Tuning an antibody against Legionella MIP

The antibody covers a hydrophobic pocket on the FKBP-type domain of MIP, an outer membrane protein of Legionella pneumophila, along with a neighboring glycine-rich loop and a rim of charged side chains. Every structure and outcome here comes from computation, and none from measurement.

The target sequence is: SDTVTVEYTGRLIDGTVFDSTEKTGKPATFQVSQVIPGWTEALQLMPAGSTWEIYVPSGLAYGPRSVGGPIGPNETLIFKIHLISVKKSS

The starting heavy and light variable domains are: VH: EVQLVQSGAEVKKPGESLKISCKGSGYFSMMDNIGWVRQMPGKGLEWMGIIDIFFNYIRYSPSFQGQVTISADKSITTAYLQWSSLKASDTAMYYCARRVVFLGDGYVDLWGQGTLVTVSS VL: DIVMTQTPLSSPVTLGQPASISCRSSQSLYDSNFGNLLSWLQQRPGQPPRLLIYEASNRFSGVPDRFSGSGAGTDFTLKISRVEAEDVGVYYCMQDYDVLSTFGGGTKVEIK

Structure prediction before any mutation:
């Protein structure tokens, strides 16, 4: 699948940050097919260079499972995503 | 390179305390977890518990709840396993392992080299 | 907790022949977003475990293609298409459905 390079911050509705590329100071790289469905949908629509804030309902994220840290069951996730680049699979 | 490096082998007597460590290096996201796994001599693997180092959320396997203490120091990306009073039955190999949780589903991708703990009179 | 049951306990095989290991979970490991949350591990003699397969069928980086995983729901299989001497060791299935994982009892693969 395609590979993206992004800067992002993920938080809960209450503002709790659960993950951020600011911690490492470096962009992160993901395969579009291997992220939560809410990201896959967003990344397919985002132009390179854009910054979107997306609200991901739990059904497009982790659903009823608890995945550790502050993310509990049925949690809505908020991401601010800056899409730096897309590398198409060939 | 991402690695988990555990503290060295320990020889202890029953009733003594012990704290062993697992230090991570390389990339560690805020959501990654460190777990502890026991392997008794000649036996299989048993998950003891898991900790989110950044947020300090801890889950223990029921059979290990109250038997050990898991803790972490996020400033040095290190998890700990502690006994307040060792028993001979605690003689085992202890592994730490990383469960990655980054935007996708989590799985255990990295294991420490193990810490052999021997408890004998 | 999710109970993982492995068979067989021991699998002696002739070099170059296939091996097959089964794992059953006490509940479904299926997640609608990520598929079947089961991993296979290999522990060579005297070494820590290492990941072979995650999400039931995905080979981890650096794992030879003679290892393959299959199955869904509660029933899973690890296959080694042509066993080599370096494949001797104990293989474990492990559920990833809960953040606190559980292991199968292990299957020893050895050359006969």
């Amino acid at each position: 699948s395609d590979t993206v390079t992004v800067e992002y911050t993920g938080r809960l509705i209450d503002g709790t940050v659960f993950d951020s590329t600011e911690k490492t100071g470096k962009p992160a790289t993901f395969q579009v097919s291997q992220v939560i469905p809410g990201w896959t949908e967003a990344l397919q629509l985002m132009p390179a260079g854009s910054t979107w804030e997306i609200y991901v309902p739990s059904g497009l994220a982790y659903g009823p499972r608890s995945v550790g840290g502050p993310i509990g069951p049925n949690e809505t996730l908020i991401f601010k995503i800056h899409l730096i680049s897309v590398k198409k699979s060939s | 390179e991402v690695q988990l490096v555990q503290s060295g082998a320990e020889v202890k007597k029953p009733g003594e305390s012990l704290k062993i460590s697992c230090k991570g290096s390389g990339y560690f996201s805020m959501m990654d977890n460190i777990g502890w796994v026991r392997q008794m001599p000649g036996k299989g693997l048993e998950w003891m518990g898991i900790i989110d180092i950044f947020f300090n959320y801890i889950r223990y396997s029921p059979s290990f709840q109250g038997q050990v203490t898991i803790s972490a120091d996020k400033s040095i990306t290190t998890a700990y396993l502690q006994w307040s009073s060792l028993k001979a039955s605690d003689t085992a190999m202890y592994y730490c392992a990383r469960r990655v949780v980054f935007l996708g589903d989590g799985y255990v991708d990295l294991w420490g080299q193990g810490t052999l703990v021997t408890v004998s009179s | 907790d999710i109970v993982m049951t492995q068979t067989p306990l021991s699998s002696p095989v002739t070099l170059g022949q296939p091996a097959s290991i089964s794992c059953r979970s006490s509940q479904s490991l299926y997640d609608s977003n990520f598929g079947n949350l089961l991993s296979w591990l290999q522990q060579r003699p005297g070494q820590p475990p290492r990941l072979l397969i995650y999400e039931a069928s995905n080979r981890f980086s650096g794992v030879p293609d003679r290892f393959s995983g299959s199955g869904a729901g509660t029933d899973f299989t690890l296959k080694i298409s042509r066993v080599e001497a370096e494949d001797v060791g104990v293989y474990y299935c492990m559920q990833d459905y809960d953040v606190l994982s559980t292991f199968g009892g292990g299957t020893k693969v050895e050359i006969k």

Numbering runs sequentially along each chain. Antibody residues are marked heavy or light, and all others belong to the target.

At the start, heavy Leu103 in CDR-H3 sits among Phe30, Val35, Trp39 and Phe79. CDR-H1 lies against Phe18, CDR-H2 covers Gly69 and Pro70, and light Asp31 in CDR-L1 forms a salt bridge with Arg65. Each candidate is built from the best design so far, the parent, and compared with it.

Candidate 1 changes light asparagine 33 to serine in CDR-L1. The asparagine rests against Pro37 and hydrogen bonds to the backbone of Gly59 and Ala61. The change is evaluated for its predicted effect on binding, and the call is neutral, so the parent stays. Serine keeps the Pro37 contact and the Ala61 bond, which suggests that the Gly59 bond is dispensable.

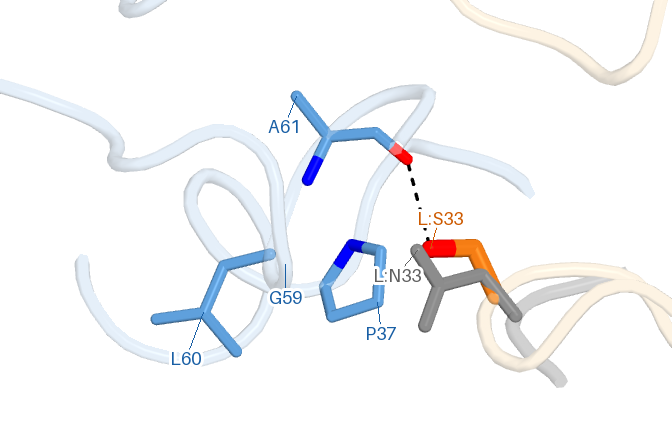
Light asparagine 33 to serine is shown near Pro37, Gly59 and Ala61, with the old side chain gray, the new one orange and target residues blue. Here and below, any dashes link polar atoms that lie close in one sampled model; a bond that most other predictions lack is treated as absent in the text.

Candidate 2 changes heavy aspartate 52 to asparagine and light tyrosine 97 to phenylalanine. The aspartate, in CDR-H2, touches Gly69 and bonds to its backbone, while the tyrosine, in CDR-L3, lies against Arg65. The pair is predicted to be slightly beneficial for binding, and this becomes the parent. Asparagine still touches Gly69 but loses the bond. Phenylalanine keeps the tyrosine's packing and backbone bond to Arg65, so the hydroxyl seems unnecessary. These contacts do not explain the small gain.

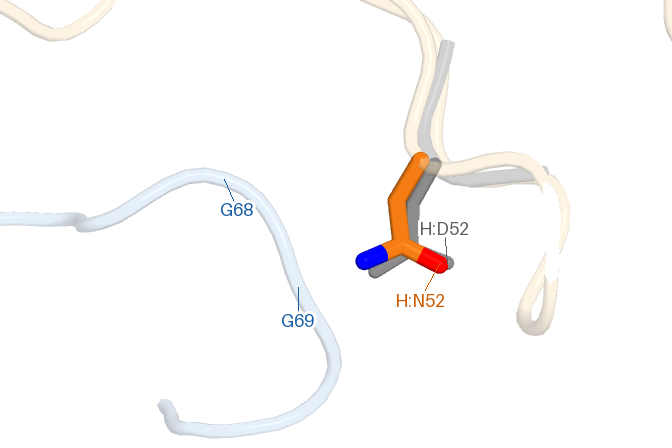
Heavy aspartate 52 to asparagine is shown beside Gly68 and Gly69.

Candidate 3 changes heavy valine 101, which touches Val67 from CDR-H3, to isoleucine, and light asparagine 33, by Pro37, Gly59 and Ala61, to tyrosine. The variant is modelled as a worse binder than the parent and is dropped. Isoleucine reaches Tyr62 and tyrosine spreads over Gly59, Leu60 and Ala61, but heavy Leu103 loses its Val35 contact and its backbone bond with Ile36. Added bulk at either site may shift the leucine in its pocket.

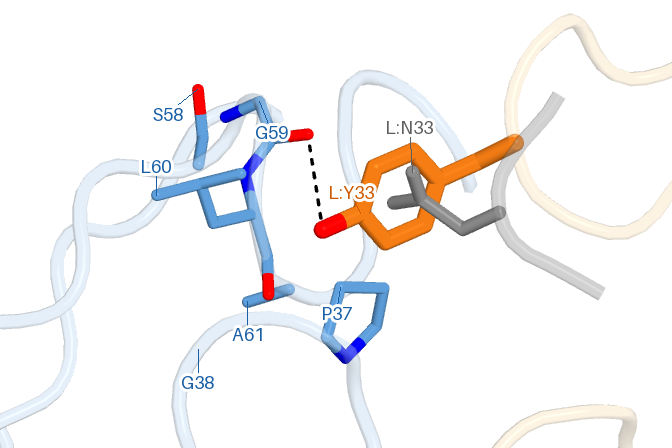
Light asparagine 33 to tyrosine is shown with Pro37, Gly59, Leu60 and Ala61.

Candidate 4 changes heavy glycine 104 to isoleucine in CDR-H3, where the glycine only grazes Gln34, Val35, Ile36 and Tyr62. The computed call on binding is neutral, and the parent stays. Isoleucine leans on Gln34. There appears to be room here, but a polar neighbor probably offers a hydrophobic side chain little reward.

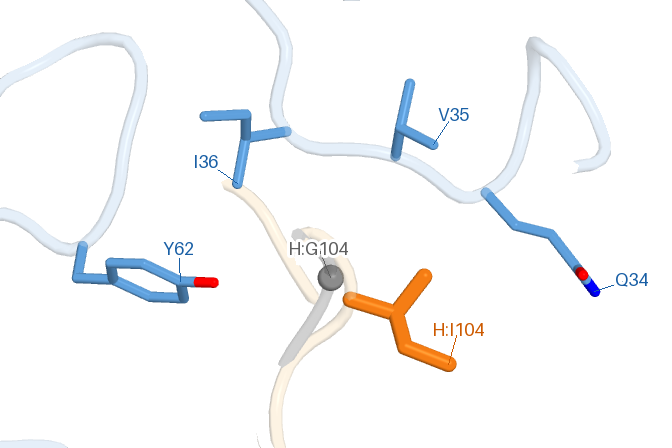
Heavy glycine 104 to isoleucine is shown among Gln34, Val35, Ile36 and Tyr62.

Candidate 5 changes heavy phenylalanine 54 to glutamate and heavy tyrosine 57 to tryptophan in CDR-H2, plus light asparagine 58 to lysine in CDR-L2. Only the tyrosine has steady contacts in the parent, with Gly69 and Pro70. The set is predicted to be beneficial for binding and is carried forward. Glutamate forms a salt bridge with Lys23, tryptophan covers Gly68 and Gly69 and bonds to the Gly69 backbone, and lysine brushes Gln34. Pairing opposite charges and laying a broad ring on exposed backbone could both help, but this candidate cannot separate their effects.

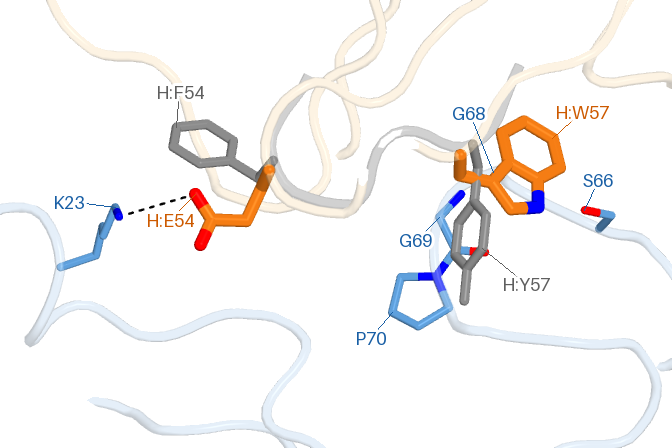
Heavy tyrosine 57 to tryptophan and heavy phenylalanine 54 to glutamate are shown with Lys23, Gly68, Gly69 and Pro70.

Candidate 6 changes heavy asparagine 33 to leucine in CDR-H1 and heavy phenylalanine 102 to serine in CDR-H3. The asparagine bonds to the Val67 backbone, and the phenylalanine meets Phe30. The variant is expected to bind about as well as the parent, which stays. Leucine only skims Val67, while serine gives up Phe30 and bonds to Tyr62 through its backbone. Losses and gains may cancel.

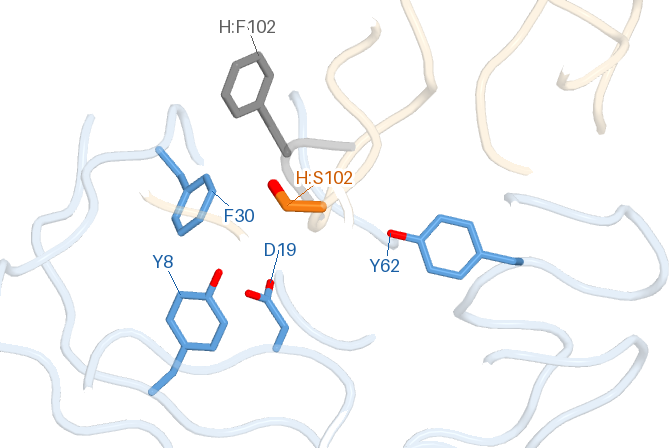
Heavy phenylalanine 102 to serine is shown near Tyr8, Asp19, Phe30 and Tyr62.

Candidate 7 changes heavy serine 29, which bonds to Asp19 from CDR-H1, to histidine, and heavy tryptophan 57, on Gly68 and Gly69, to leucine. The predicted effect on binding is neutral, and neither is kept. Both positions lose their hydrogen bonds, though leucine touches Gly69 and Pro70. New bonds from heavy Arg59 to Ser66 and light Lys58 to Gln34 may compensate.

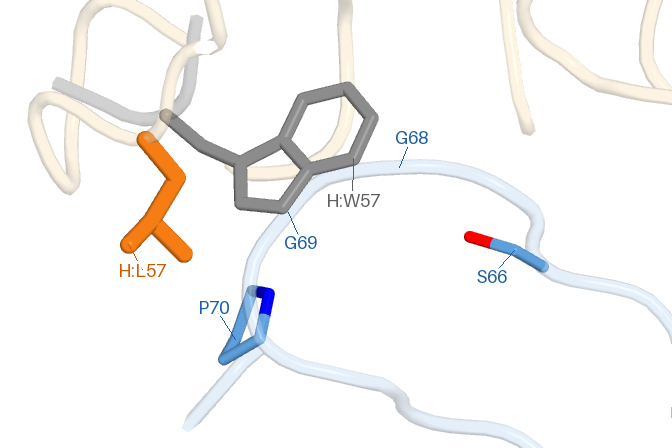
Heavy tryptophan 57 to leucine is shown against Ser66, Gly68, Gly69 and Pro70.

Candidate 8 changes only heavy tryptophan 57, over Gly68 and Gly69, back to tyrosine. This is predicted to be neutral for binding, so tryptophan stays. Tyrosine returns to Gly69 and Pro70. Undoing one change tests its contribution, and the result suggests that candidate 5 owes more to heavy Glu54, light Lys58 or both.

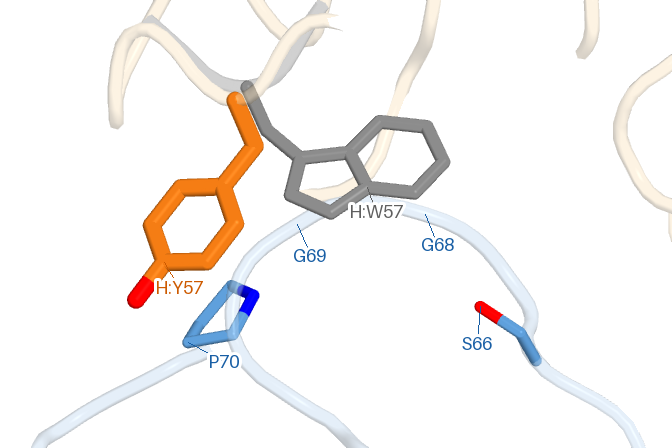
Heavy tryptophan 57 to tyrosine is shown against Ser66, Gly68, Gly69 and Pro70.

Candidate 9 changes heavy glycine 106, a CDR-H3 residue with no lasting target contact, to isoleucine. The variant is modelled as about as good a binder as the parent and is set aside. Isoleucine grazes Val67, and heavy Arg99 replaces heavy Asn33 in bonding to the Val67 backbone. Contacts appear at Thr16 and Pro70 while others vanish at Asp19, apparently an even trade.

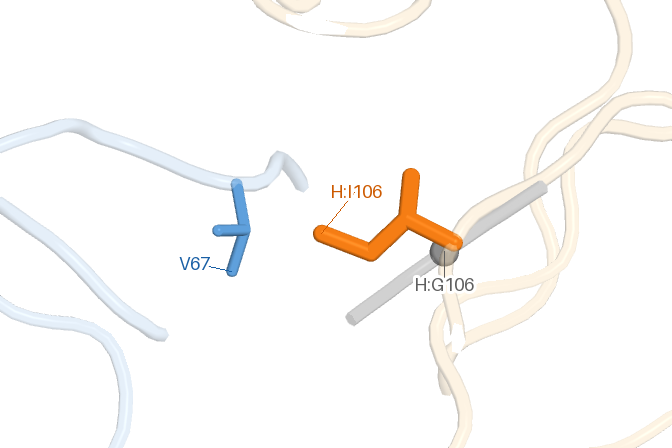
Heavy glycine 106 to isoleucine is shown next to Val67.

Candidate 10 changes heavy asparagine 52 to tyrosine, heavy phenylalanine 55 to leucine and heavy aspartate 105 to methionine. The asparagine touches Gly69, the phenylalanine spans Phe18 and Pro70, and the aspartate brushes Arg65. The computed call on binding is unfavorable, and the parent stays. Tyrosine adds a Pro70 contact, but leucine no longer reaches Phe18 and methionine finds no steady partner. The lost aromatic contact is a plausible cause, though it is not tested alone.

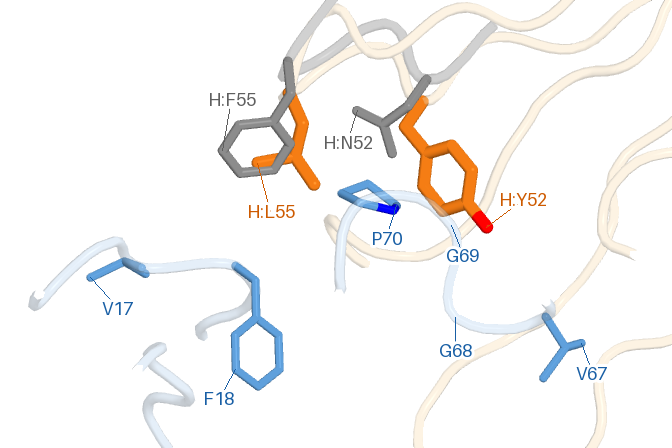
Heavy phenylalanine 55 to leucine and heavy asparagine 52 to tyrosine are shown with Phe18, Gly69 and Pro70.

Candidate 11 changes heavy methionine 30 to tyrosine and heavy tryptophan 57 to asparagine. The methionine lies along Val17, Phe18, Asp19 and Lys23, and the tryptophan covers Gly68 and Gly69. The pair is predicted to be detrimental to binding and is dropped. Tyrosine keeps the methionine's neighbors, while asparagine touches only Gly69. Since tyrosine and leucine are tolerated at heavy 57, a small polar residue may cover too little of the loop. A rigid ring at heavy 30 could also fit less well.

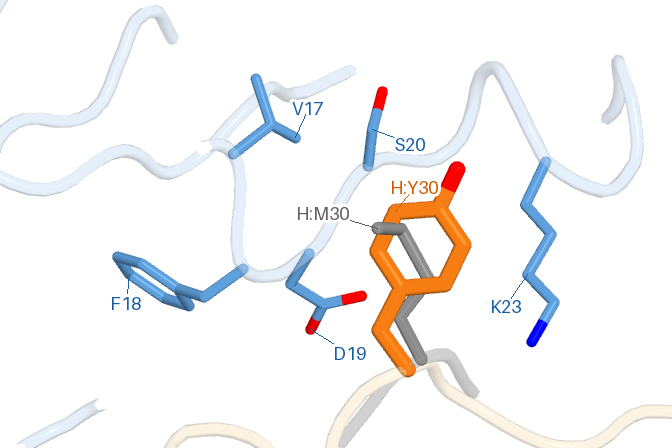
Heavy methionine 30 to tyrosine is shown along Val17, Phe18, Asp19 and Lys23.

Candidate 12 changes heavy phenylalanine 102, against Phe30, to serine, and heavy aspartate 105, just within reach of Arg65, to alanine. The variant is expected to be a better binder than the parent and replaces it. Serine stays against Phe30, and the alanine backbone bonds to Arg65. Smaller side chains may let CDR-H3 settle more closely. The same serine was part of neutral candidate 6, but with a different companion, so neither change earns sole credit.

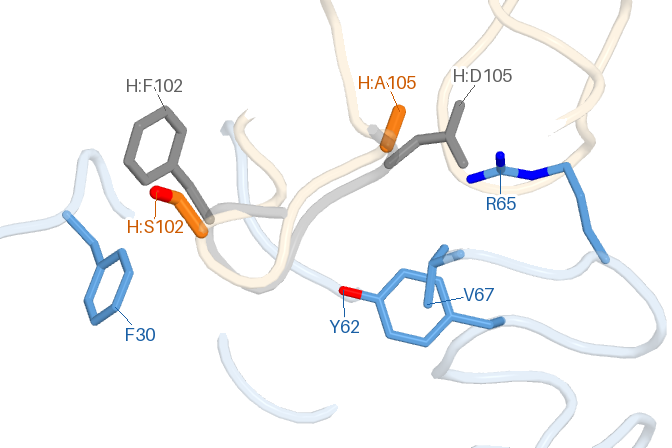
Heavy phenylalanine 102 to serine and heavy aspartate 105 to alanine are shown with Phe30, Tyr62, Arg65 and Val67.

Candidate 13 changes heavy tryptophan 57 to tyrosine, heavy serine 102 to glycine and light phenylalanine 97 to tyrosine. The old residues touch the Gly68 and Gly69 stretch, Phe30 and Arg65, respectively. The call on predicted binding is neutral, and the parent stays. Heavy Tyr57 covers Gly69 and Pro70, glycine scarcely reaches Phe30, and light Tyr97 holds Arg65 as before. The aromatic swaps seem conservative, and heavy 102 appears to need little side chain.

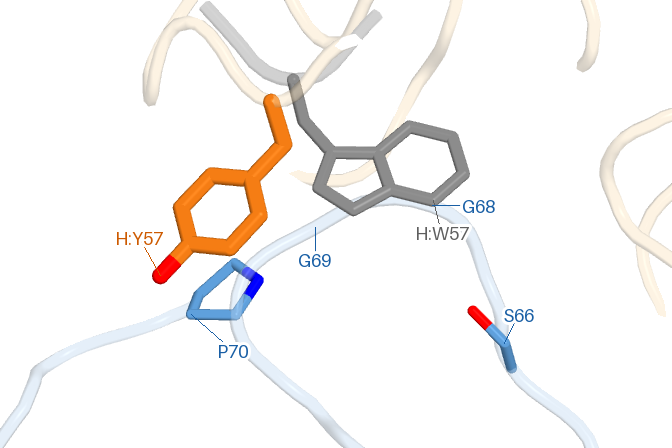
Heavy tryptophan 57 to tyrosine is shown beside Ser66, Gly68, Gly69 and Pro70.

Candidate 14 changes heavy tyrosine 107 to leucine in CDR-H3 and light serine 101 to proline in CDR-L3. Neither old residue steadily touches the target. The pair is predicted to be detrimental to binding and is dropped. The new residues make no steady contact either, and small shifts elsewhere, such as light Phe34 leaving Val35, explain little. The changes may disturb the shape or support of these loops.

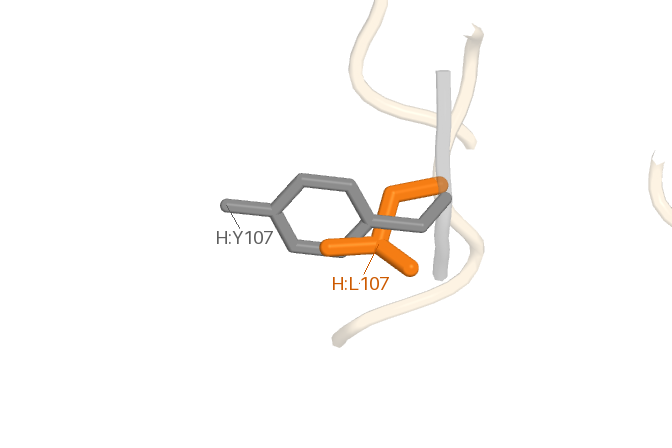
Heavy tyrosine 107 to leucine is shown with no target residue close enough to draw.

Candidate 15 changes heavy glycine 106, still without a steady contact, to isoleucine in the current parent. The variant is modelled as a slightly better binder and becomes the parent. Isoleucine again only grazes Val67, while heavy Met31 gains Pro70, heavy Phe55 gains Thr16 and heavy Val101 gains Tyr62. Some contacts with Asp19, Ser20 and Val67 go, so the effect looks like an indirect repositioning. The same change was neutral before heavy Ser102 and Ala105 arrived, suggesting that its small benefit depends on the surrounding loop.

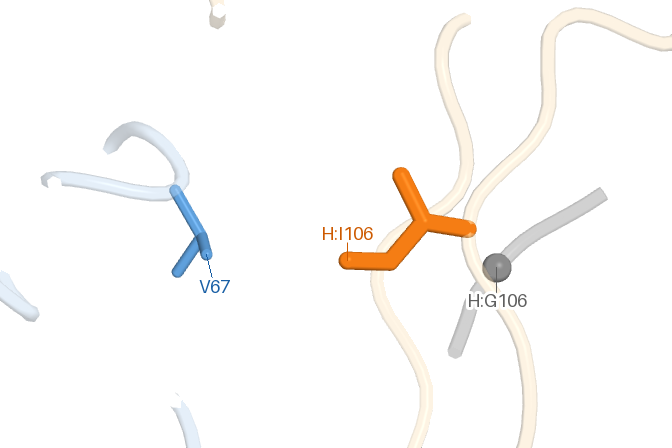
Heavy glycine 106 to isoleucine is shown beside Val67.

Candidate 16 changes heavy serine 29, now only brushing Asp19, to glycine, and light serine 101, which has no steady contact, to proline. The computed call on binding is slightly unfavorable, and the parent stays. Neither new residue engages the target, and heavy Met31 loses Pro70, heavy Phe55 loses Thr16 and heavy Trp57 loses its Gly69 bond. The proline, which restricts backbone shape, is shared with candidate 14 and is therefore a suspect, though an unproven one.

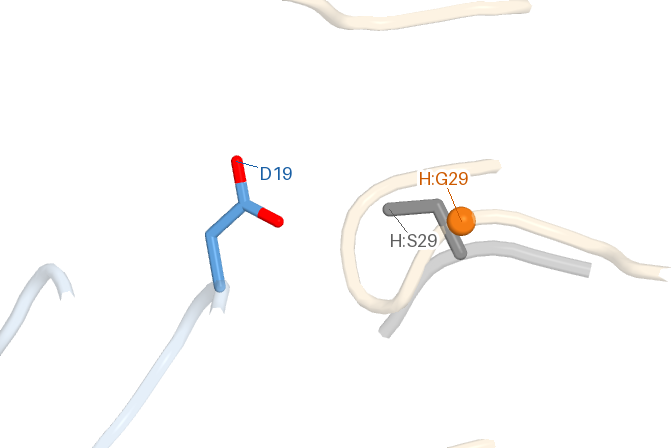
Heavy serine 29 to glycine is shown near Asp19.

Candidate 17 changes heavy asparagine 33 to leucine, heavy arginine 99 to lysine and light serine 32 to proline. The asparagine skims Val67 through Gly69, the arginine bonds to the Val67 backbone, and the serine has no stable contact. The set is predicted to be neutral for binding and is not kept. Leucine settles on Gly68, while lysine and proline make no steady contact. The added packing may offset the bonds lost at heavy 99 and heavy Trp57.

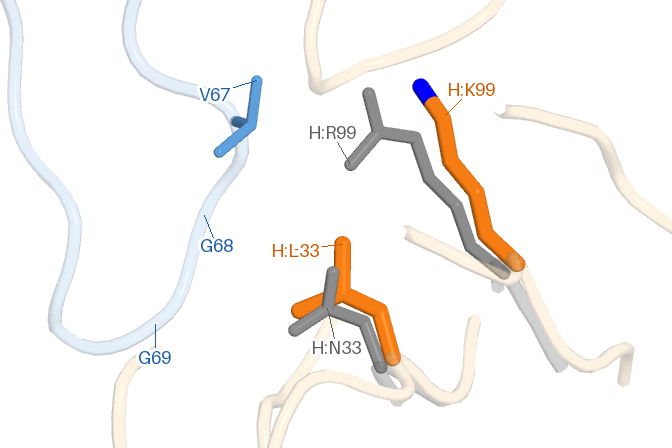
Heavy asparagine 33 to leucine and heavy arginine 99 to lysine are shown with Val67, Gly68 and Gly69.

Candidate 18 changes heavy tyrosine 27, which rests on Thr24 from CDR-H1, to leucine. The variant is expected to bind about as well as the parent, which stays. Leucine loses Thr24, so this peripheral contact probably contributes little.

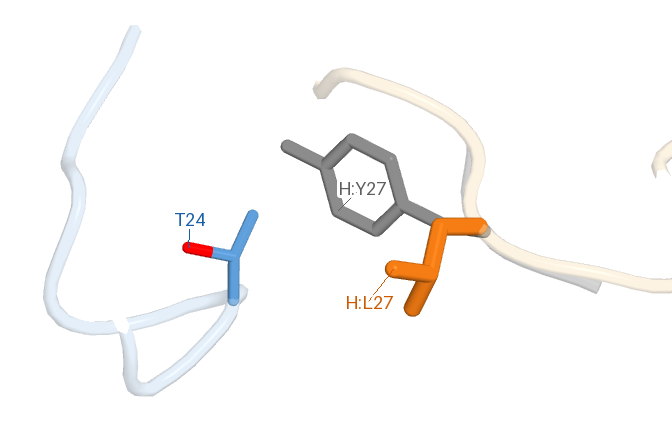
Heavy tyrosine 27 to leucine is shown near Thr24.

The best design overall is candidate 15, predicted to bind far better than the start. It carries heavy Asn52, Glu54, Trp57, Ser102, Ala105 and Ile106, with light Lys58 and Phe97.

Its sequence is: VH: EVQLVQSGAEVKKPGESLKISCKGSGYFSMMDNIGWVRQMPGKGLEWMGIINIEFNWIRYSPSFQGQVTISADKSITTAYLQWSSLKASDTAMYYCARRVVSLGAIYVDLWGQGTLVTVSS VL: DIVMTQTPLSSPVTLGQPASISCRSSQSLYDSNFGNLLSWLQQRPGQPPRLLIYEASKRFSGVPDRFSGSGAGTDFTLKISRVEAEDVGVYYCMQDFDVLSTFGGGTKVEIK

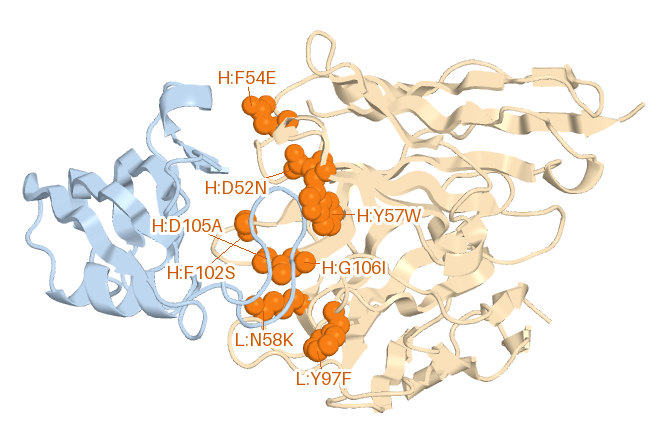
The final complex is shown with the target pale blue, the antibody pale orange and side chains that differ from the start as orange spheres.

The predictions favor a binder that seats a hydrophobic side chain, heavy Leu103, among Tyr8, Phe30, Val35, Ile36, Trp39 and Phe79, with its backbone bonded to Ile36. Around it, acidic light Asp31 and an aromatic ring at light 97 hold Arg65, and light Phe34 covers Ile36 and Tyr62. Heavy Met30, Met31 and Phe55 supply nonpolar surface around Phe18. Several of these, including the leucine, are never varied, so their importance is inferred from contacts alone.

The predictions also favor small residues at heavy 102 and 105 together and, slightly, isoleucine at heavy 106 in that setting. They accept a small polar residue at light 33 and an aromatic or leucine at heavy 57. Heavy Glu54 and light Lys58 belong to a favorable set, although neither keeps a steady contact in the final model.

The changes to avoid are disfavored only in combinations: more bulk at light 33 and heavy 101, loss of the ring at heavy 55 alongside changes at heavy 52 and 105, tyrosine at heavy 30 with asparagine at heavy 57, and proline at light 101 with leucine at heavy 107 or glycine at heavy 29.